Designing a minibinder against a cupin domain-containing protein

The target is a cupin domain-containing protein: MLKQVRRIVTANDANGKSEVLLDGIADHTITVLTELWQTPAGKHDHNSPEDLARRSHGIEPPPGGTIFRFFQIAPESGSAHLSREERQQAAHDWFAAMGSAHLQPDTSRHETMHRSPTTDYIVLLSGQITLVLDKEERDLKPFDVVIQRGTNHAWVNRGTEDALLMSVLVDAEHEV

The starting binder is: MSKIFEELKKKMDELAELYVEKARKLGKSEETIKKVEYIKKTFESGIVQTPDELQSKEDKEMALRFIEAAARMAKKIVNK

Structure prediction before any mutation:
């Protein structure tokens, strides 16, 4: 079950005075992702009433922009009854359904290994998680930070409870 | 709960039931049936839950891709 996340989005009214545009439980969720916001390249339209979180339908931010979300990683033990081949196929099909098959260039170390042309700011908020890279691993505790600089990685939960992470992905490929 | 979400979830439930029934007819183990149930549970979360009036074309297309992926994976598990 996904963590319910209260999200407040502010705006300026017609007279330039600050107000609340949205205040509620974030309601655009995709699998393990709770979408919170995204921003375009260039100038932001802070006068639009559009909820930009609803534009999120994949892992990557818009070209030249950013995407802000929470994501959850369930304990690895919940899939232990599947073979490695079955887990590999499920992960492959999951990334394809996300429109993100191109993000998995090398899954040899773990079936969920992926990389994107982004700089990612990531914080573990609760639970435990292992960051798996091609050459090494790091165990994280709550409030540990990762700066993901376009690297092939997996998030593996070897604990007993869901891990909750926040992330901001900044497009690093497109010219602004 | 949205009507569109419930219709798509019902399609996923029917698909999973189809492959569970096929697995039983083929004499597959309870472990095989549990794998089909795991695939159903894992992929049905790709069905975006949102009010019907806010449901986008992209939300529906994504949900259908997840349903199709679950079908392919369930089929492979049962036919193994």
């Amino acid at each position: 079950m996904l963590k319910q996340v209260r999200r407040i989005v502010t705006a300026n009214d017609a007279n330039g005075k600050s107000e609340v545009l949205l205040d509620g439980i974030a309601d655009h969720t995709i699998t393990v992702l709770t979408e919170l916001w995204q921003t375009p390249a260039g100038k932001h339209d802070h006068n639009s009433p559009e909820d930009l979180a609803r534009r999120s339908h994949g892992i990557e931010p818009p070209p030249g922009g950013t995407i802000f979300r929470f994501f959850q990683i369930a304990p690895e033990s919940g899939s232990a009854h599947l073979s490695r081949e079955e887990r590999q196929q499920a992960a492959h099909d999951w990334f394809a359904a996300m429109g993100s098959a191109h993000l998995q260039p090398d899954t040899s170390r773990h079936e969920t290994m992926h990389r994107s042309p982004t700089t990612d700011y990531i914080v573990l908020l609760s639970g435990q998680i292992t960051l798996v890279l091609d050459k090494e691993e790091r165990d994280l505790k709550p409030f540990d930070v990762v700066i993901q600089r376009g690297t092939n990685h997996a998030w593996v939960n070897r604990g007993t409870e869901d891990a909750l992470l926040m992330s901001v992905l900044v497009d690093a490929e497109h010219e602004v | 709960m949205s009507k569109i979400f419930e219709e798509l979830k019902k399609k996923m439930d029917e698909l999973a039931e189809l492959y569970v029934e096929k697995a039983r007819k083929l004499g597959k183990s309870e472990e095989t049936i549990k794998k089909v149930e795991y695939i159903k549970k894992t992929f049905e979360s790709g069905i975006v839950q949102t009010p019907d009036e806010l449901q986008s074309k992209e939300d529906k297309e994504m949900a259908l891709r997840f349903i199709e992926a679950a079908a392919r994976m369930a089929k492979k598990i049962v036919n193994k």

All structures and outcomes here are computed predictions, plausible but never measured.

Q: Is the binder variant K35E, E58D, F66L predicted to improve on the starting design?

A: No, it is a step backward. Binder position 35 loses its salt bridge to target E86, which glutamate may repel, and the shorter D58 slips off target H57. Binder L66 still meets target W94, A97 and M98, but the whole pose shifts, obscuring each mutation's part.

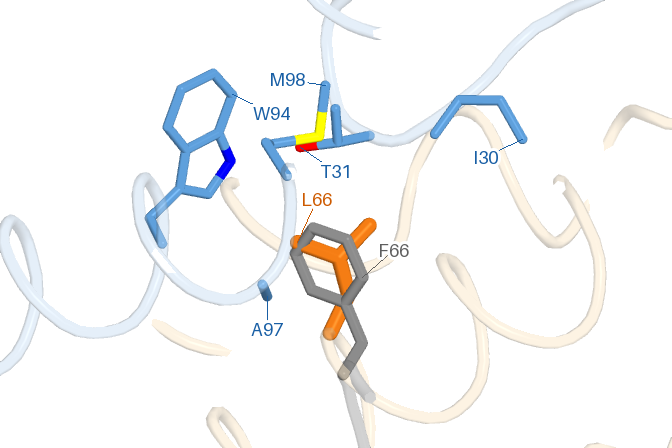
Binder F66L, with the old side chain gray and the new orange, beside target I30, T31, W94, A97 and M98 in blue. Here and below, any dashes link polar atoms that lie close in one sampled model; the description keeps to bonds found in a majority of the models.

Q: If you try T50I and M62V, what outcome for binding would you anticipate?

A: A predicted decline. Binder position 50 trades a hydrogen bond to target R54 for contact with target H28. The shorter binder V62 keeps target H57 but no longer reaches I30, possibly leaving a hydrophobic gap.

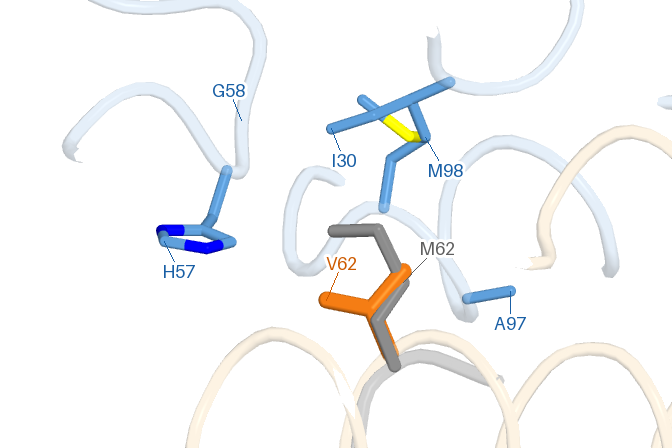
Binder M62V with target I30, H57 and M98.

Q: Does the K35N, F66M variant bind more tightly or more loosely than the baseline?

A: More loosely, by prediction. Binder N35 hydrogen-bonds to the backbone of target H81 but gives up the salt bridge to E86. Binder M66 keeps target W94, A97 and M98 while losing T31, so a rigid ring may fill this patch better.

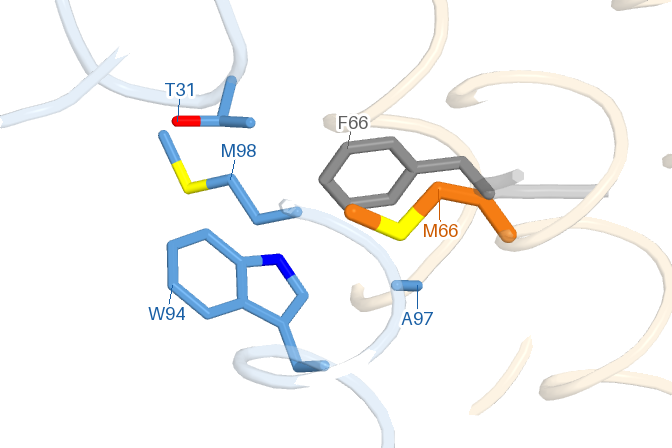
Binder F66M with target T31, W94, A97 and M98.

Q: Would I39S, F43V and R65H compromise the binder's hold?

A: Yes, severely, according to the prediction. In the baseline, binder F43 rests against target A90, D93 and W94, binder I39 grazes A90, and binder R65 hydrogen-bonds to the backbone of target A97. The variant cannot be placed reliably, perhaps because the shorter side chains cover too little of this target helix.

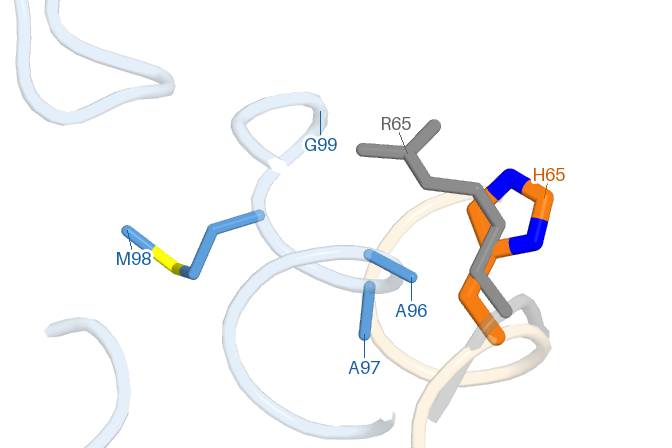
Binder R65H with target A96, A97, M98 and G99.

Q: Are K34E, F66Y and R72P predicted to improve on the baseline?

A: No, they are a large step backward, leaving no dependable pose. Binder K34 and R72 have only light baseline contacts, but proline may break the binder's third helix. Tyrosine also adds a hydroxyl where binder F66 meets a largely nonpolar patch.

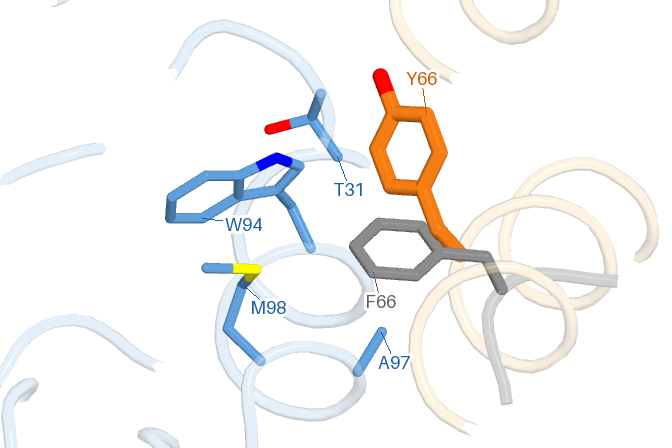
Binder F66Y with target T31, W94, A97 and M98.

Q: What would you expect for binding from T50I with M73I?

A: A predicted improvement, and both mutations enter the baseline. Binder I73 lies against target A90 and D93, where methionine meets Q89 and A90, and neighbouring binder R72 gains a salt bridge to target D93. Binder I50 loses the hydrogen bond to target R54. Since T50I also occurs in the second round, its partner mutations probably explain the different outcomes.

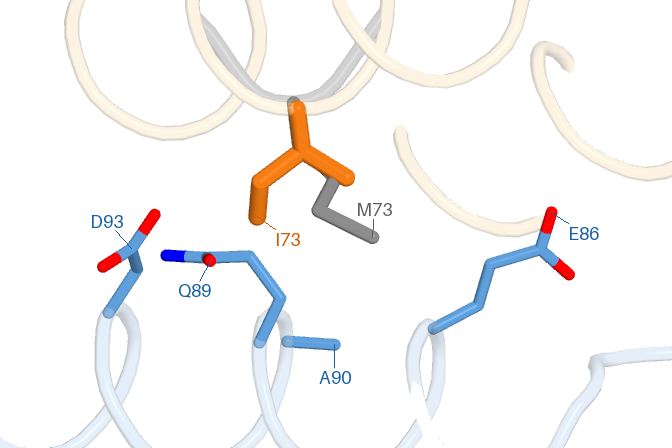
Binder M73I with target E86, Q89, A90 and D93.

Q: Do F43D and K80Q make binding tighter or looser?

A: Far looser, by prediction, and the pose becomes uncertain. Aspartate replaces the binder's ring beside target D93 and W94, plausibly swapping hydrophobic contact for charge repulsion. Neutral glutamine cannot keep binder K80's salt bridges to target E85 and E86.

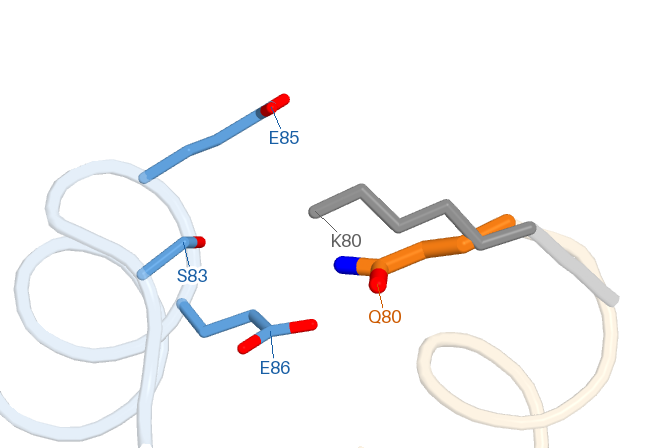
Binder K80Q, laid onto the baseline pose, with target S83, E85 and E86.

Q: Would E58L, M62Y and K76N compromise the hold?

A: Yes, the predicted loss is large. Binder L58 still touches target H57, while binder Y62 adds contact with target M98 and a hydrogen bond to its backbone. However, hydrogen bonds vanish between binder position 76 and target Q89, and between binder S56 and target H57. These losses, or tyrosine's bulk, may outweigh the gains.

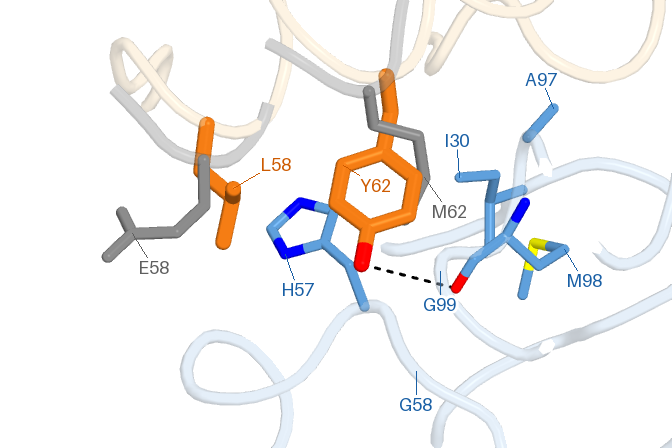
Binder M62Y and E58L with target I30, H57 and M98.

Q: Is the K34E, V48P variant predicted to beat the baseline?

A: No, it is roughly equal, so the baseline stays. Binder position 34 only brushes target H81 with either charge, and binder position 48 goes from skimming target H28, T29 and I30 to skimming T29 alone. This suggests that F66Y or R72P, rather than K34E, drives the fifth round's decline.

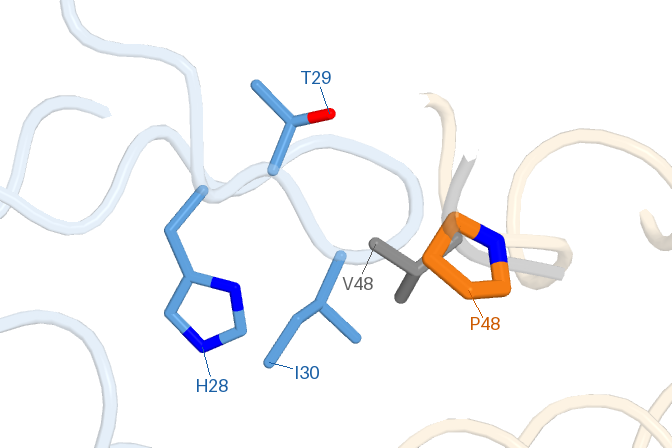
Binder V48P with target H28, T29 and I30.

Q: If you try K22E together with K34E and V48P, what happens to binding?

A: Essentially no change is predicted, and none is kept. Position 22, in the binder's first helix, has no lasting target contact with either charge, which probably explains its lack of effect. The other mutations repeat their faint contacts.

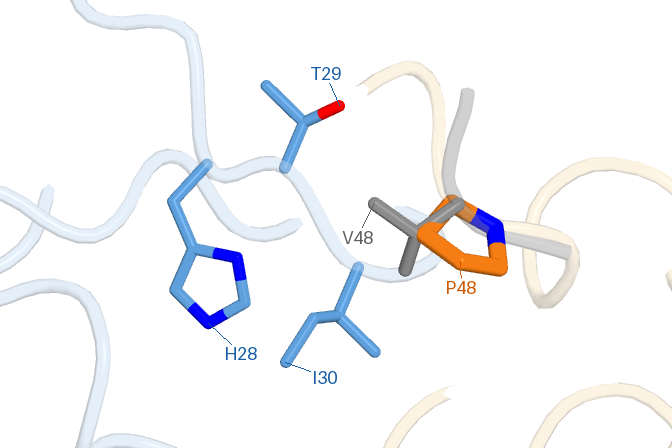
Binder V48P in this variant, beside target H28, T29 and I30.

Q: Does the Y19Q, Q49K, L54Y variant bind more tightly or more loosely?

A: More tightly, by prediction, and it becomes the baseline. Binder Y54 lies against target R54 and hydrogen-bonds to it, where leucine hardly reaches, and aromatic rings generally pair well with arginine. Binder K49 gains a backbone-to-backbone hydrogen bond with target T29, on a strand, while binder position 19 stays off the interface. The loop mutations are the likelier contributors, though neither is tested alone.

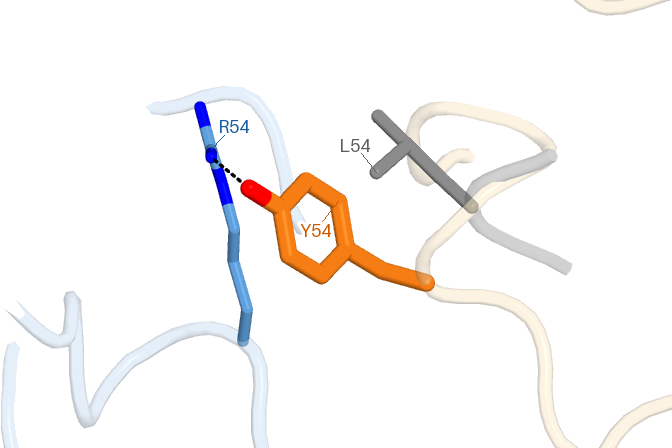
Binder L54Y with target R54.

Q: Would V48K and M62Y compromise the hold?

A: Yes, it is expected to weaken. Binder K48 adds a hydrogen bond to target H28, and binder Y62 bonds to the backbone of target G58 and M98, while binder I50 loses target H28. With so much gained, the contacts do not readily explain the decline.

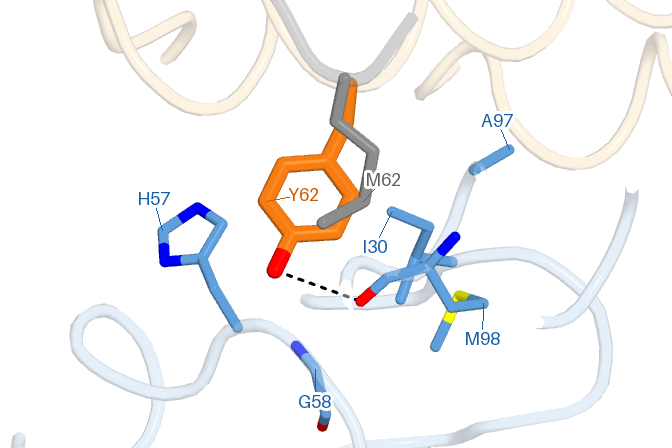
Binder M62Y with target I30, H57, G58 and M98.

Q: Are G46V and P51K predicted to be an improvement?

A: No, they are a major setback. Binder K51 loses proline's contact with target D27, binder S45 loses its backbone hydrogen bond to target T31, and binder I50 leaves target H28. Binder V46, like glycine, only grazes target I30 and T31. Replacing glycine and proline may reshape the backbone running along this strand.

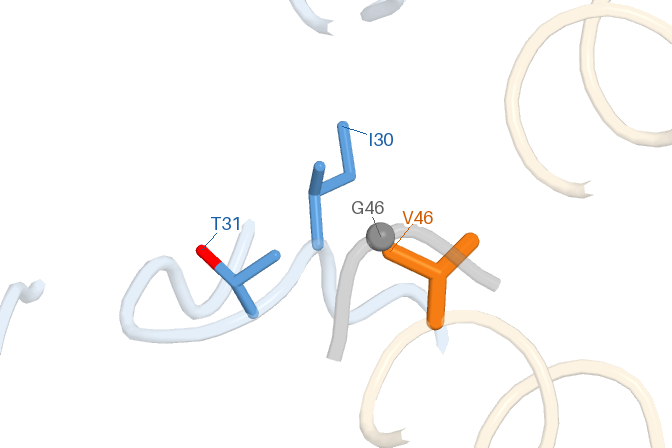
Binder G46V with target I30 and T31.

Q: What outcome would you anticipate from I50T and Y54Q?

A: A steep predicted decline in binding, with no trustworthy pose. In the baseline, binder I50 touches target H28 and R54, and binder Y54 also engages that arginine. The smaller, polar replacements probably cannot cover it as well.

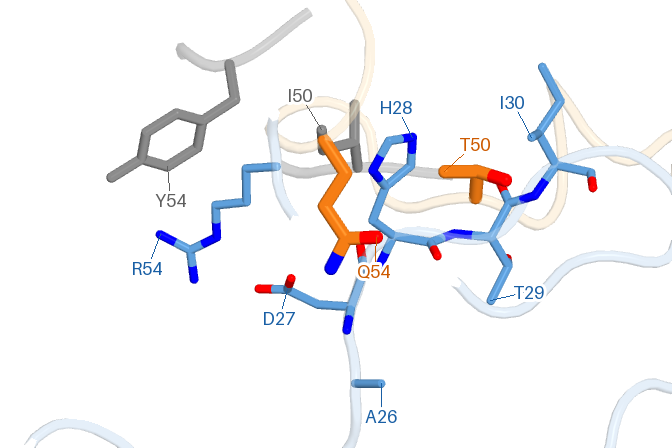
Binder I50T and Y54Q, laid onto the baseline pose, with target D27, H28 and R54.

Q: Do E31S, K35Y and V48L tighten or loosen binding?

A: They are predicted to loosen it greatly, and the variant's placement is unresolved. Tyrosine cannot reproduce binder K35's salt bridge to target E86. Changing binder V48, against target I30, or binder E31, near target H81, may also contribute.

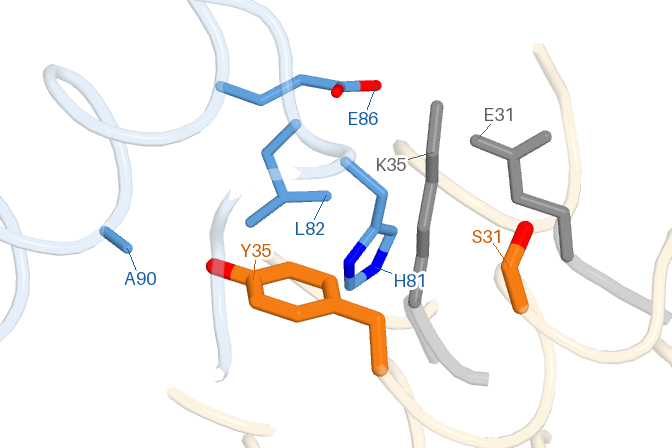
Binder K35Y and E31S with target H81, L82 and E86.

The best design carries Y19Q, Q49K, T50I, L54Y and M73I, and is predicted to bind far better than the start: MSKIFEELKKKMDELAELQVEKARKLGKSEETIKKVEYIKKTFESGIVKIPDEYQSKEDKEMALRFIEAAARIAKKIVNK

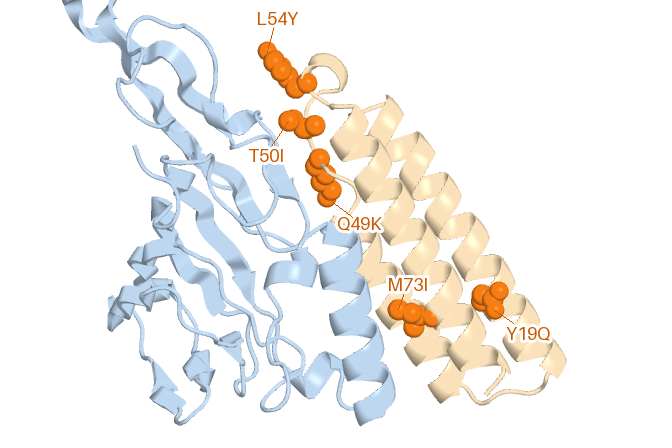
The final complex, with the target pale blue, the binder pale orange and side chains changed from the start as orange spheres.

Q: What does this target want from a binder?

A: Along the target's helical face, the predictions favor hydrophobic side chains: binder F43 and F66 around target W94, and binder I73 against target A90. They favor positive charges nearby, with binder K35 and K80 pairing with target E86, binder R72 with target D93, and binder R65 reaching the backbone of target A97.

Along the target strand, they favor backbone hydrogen bonds from binder S45 and K49 to target T31 and T29, with binder G46 and P51 retained. Target R54 appears best served by binder I50 together with an aromatic hydrogen-bond partner, binder Y54.

Because mutations come in groups, the cautions are inferences. The predictions disfavor replacing binder K35, F43 or F66, exchanging flexible M62 for valine or tyrosine, and putting proline in the third helix. Extra hydrogen bonds alone do not ensure tighter predicted binding.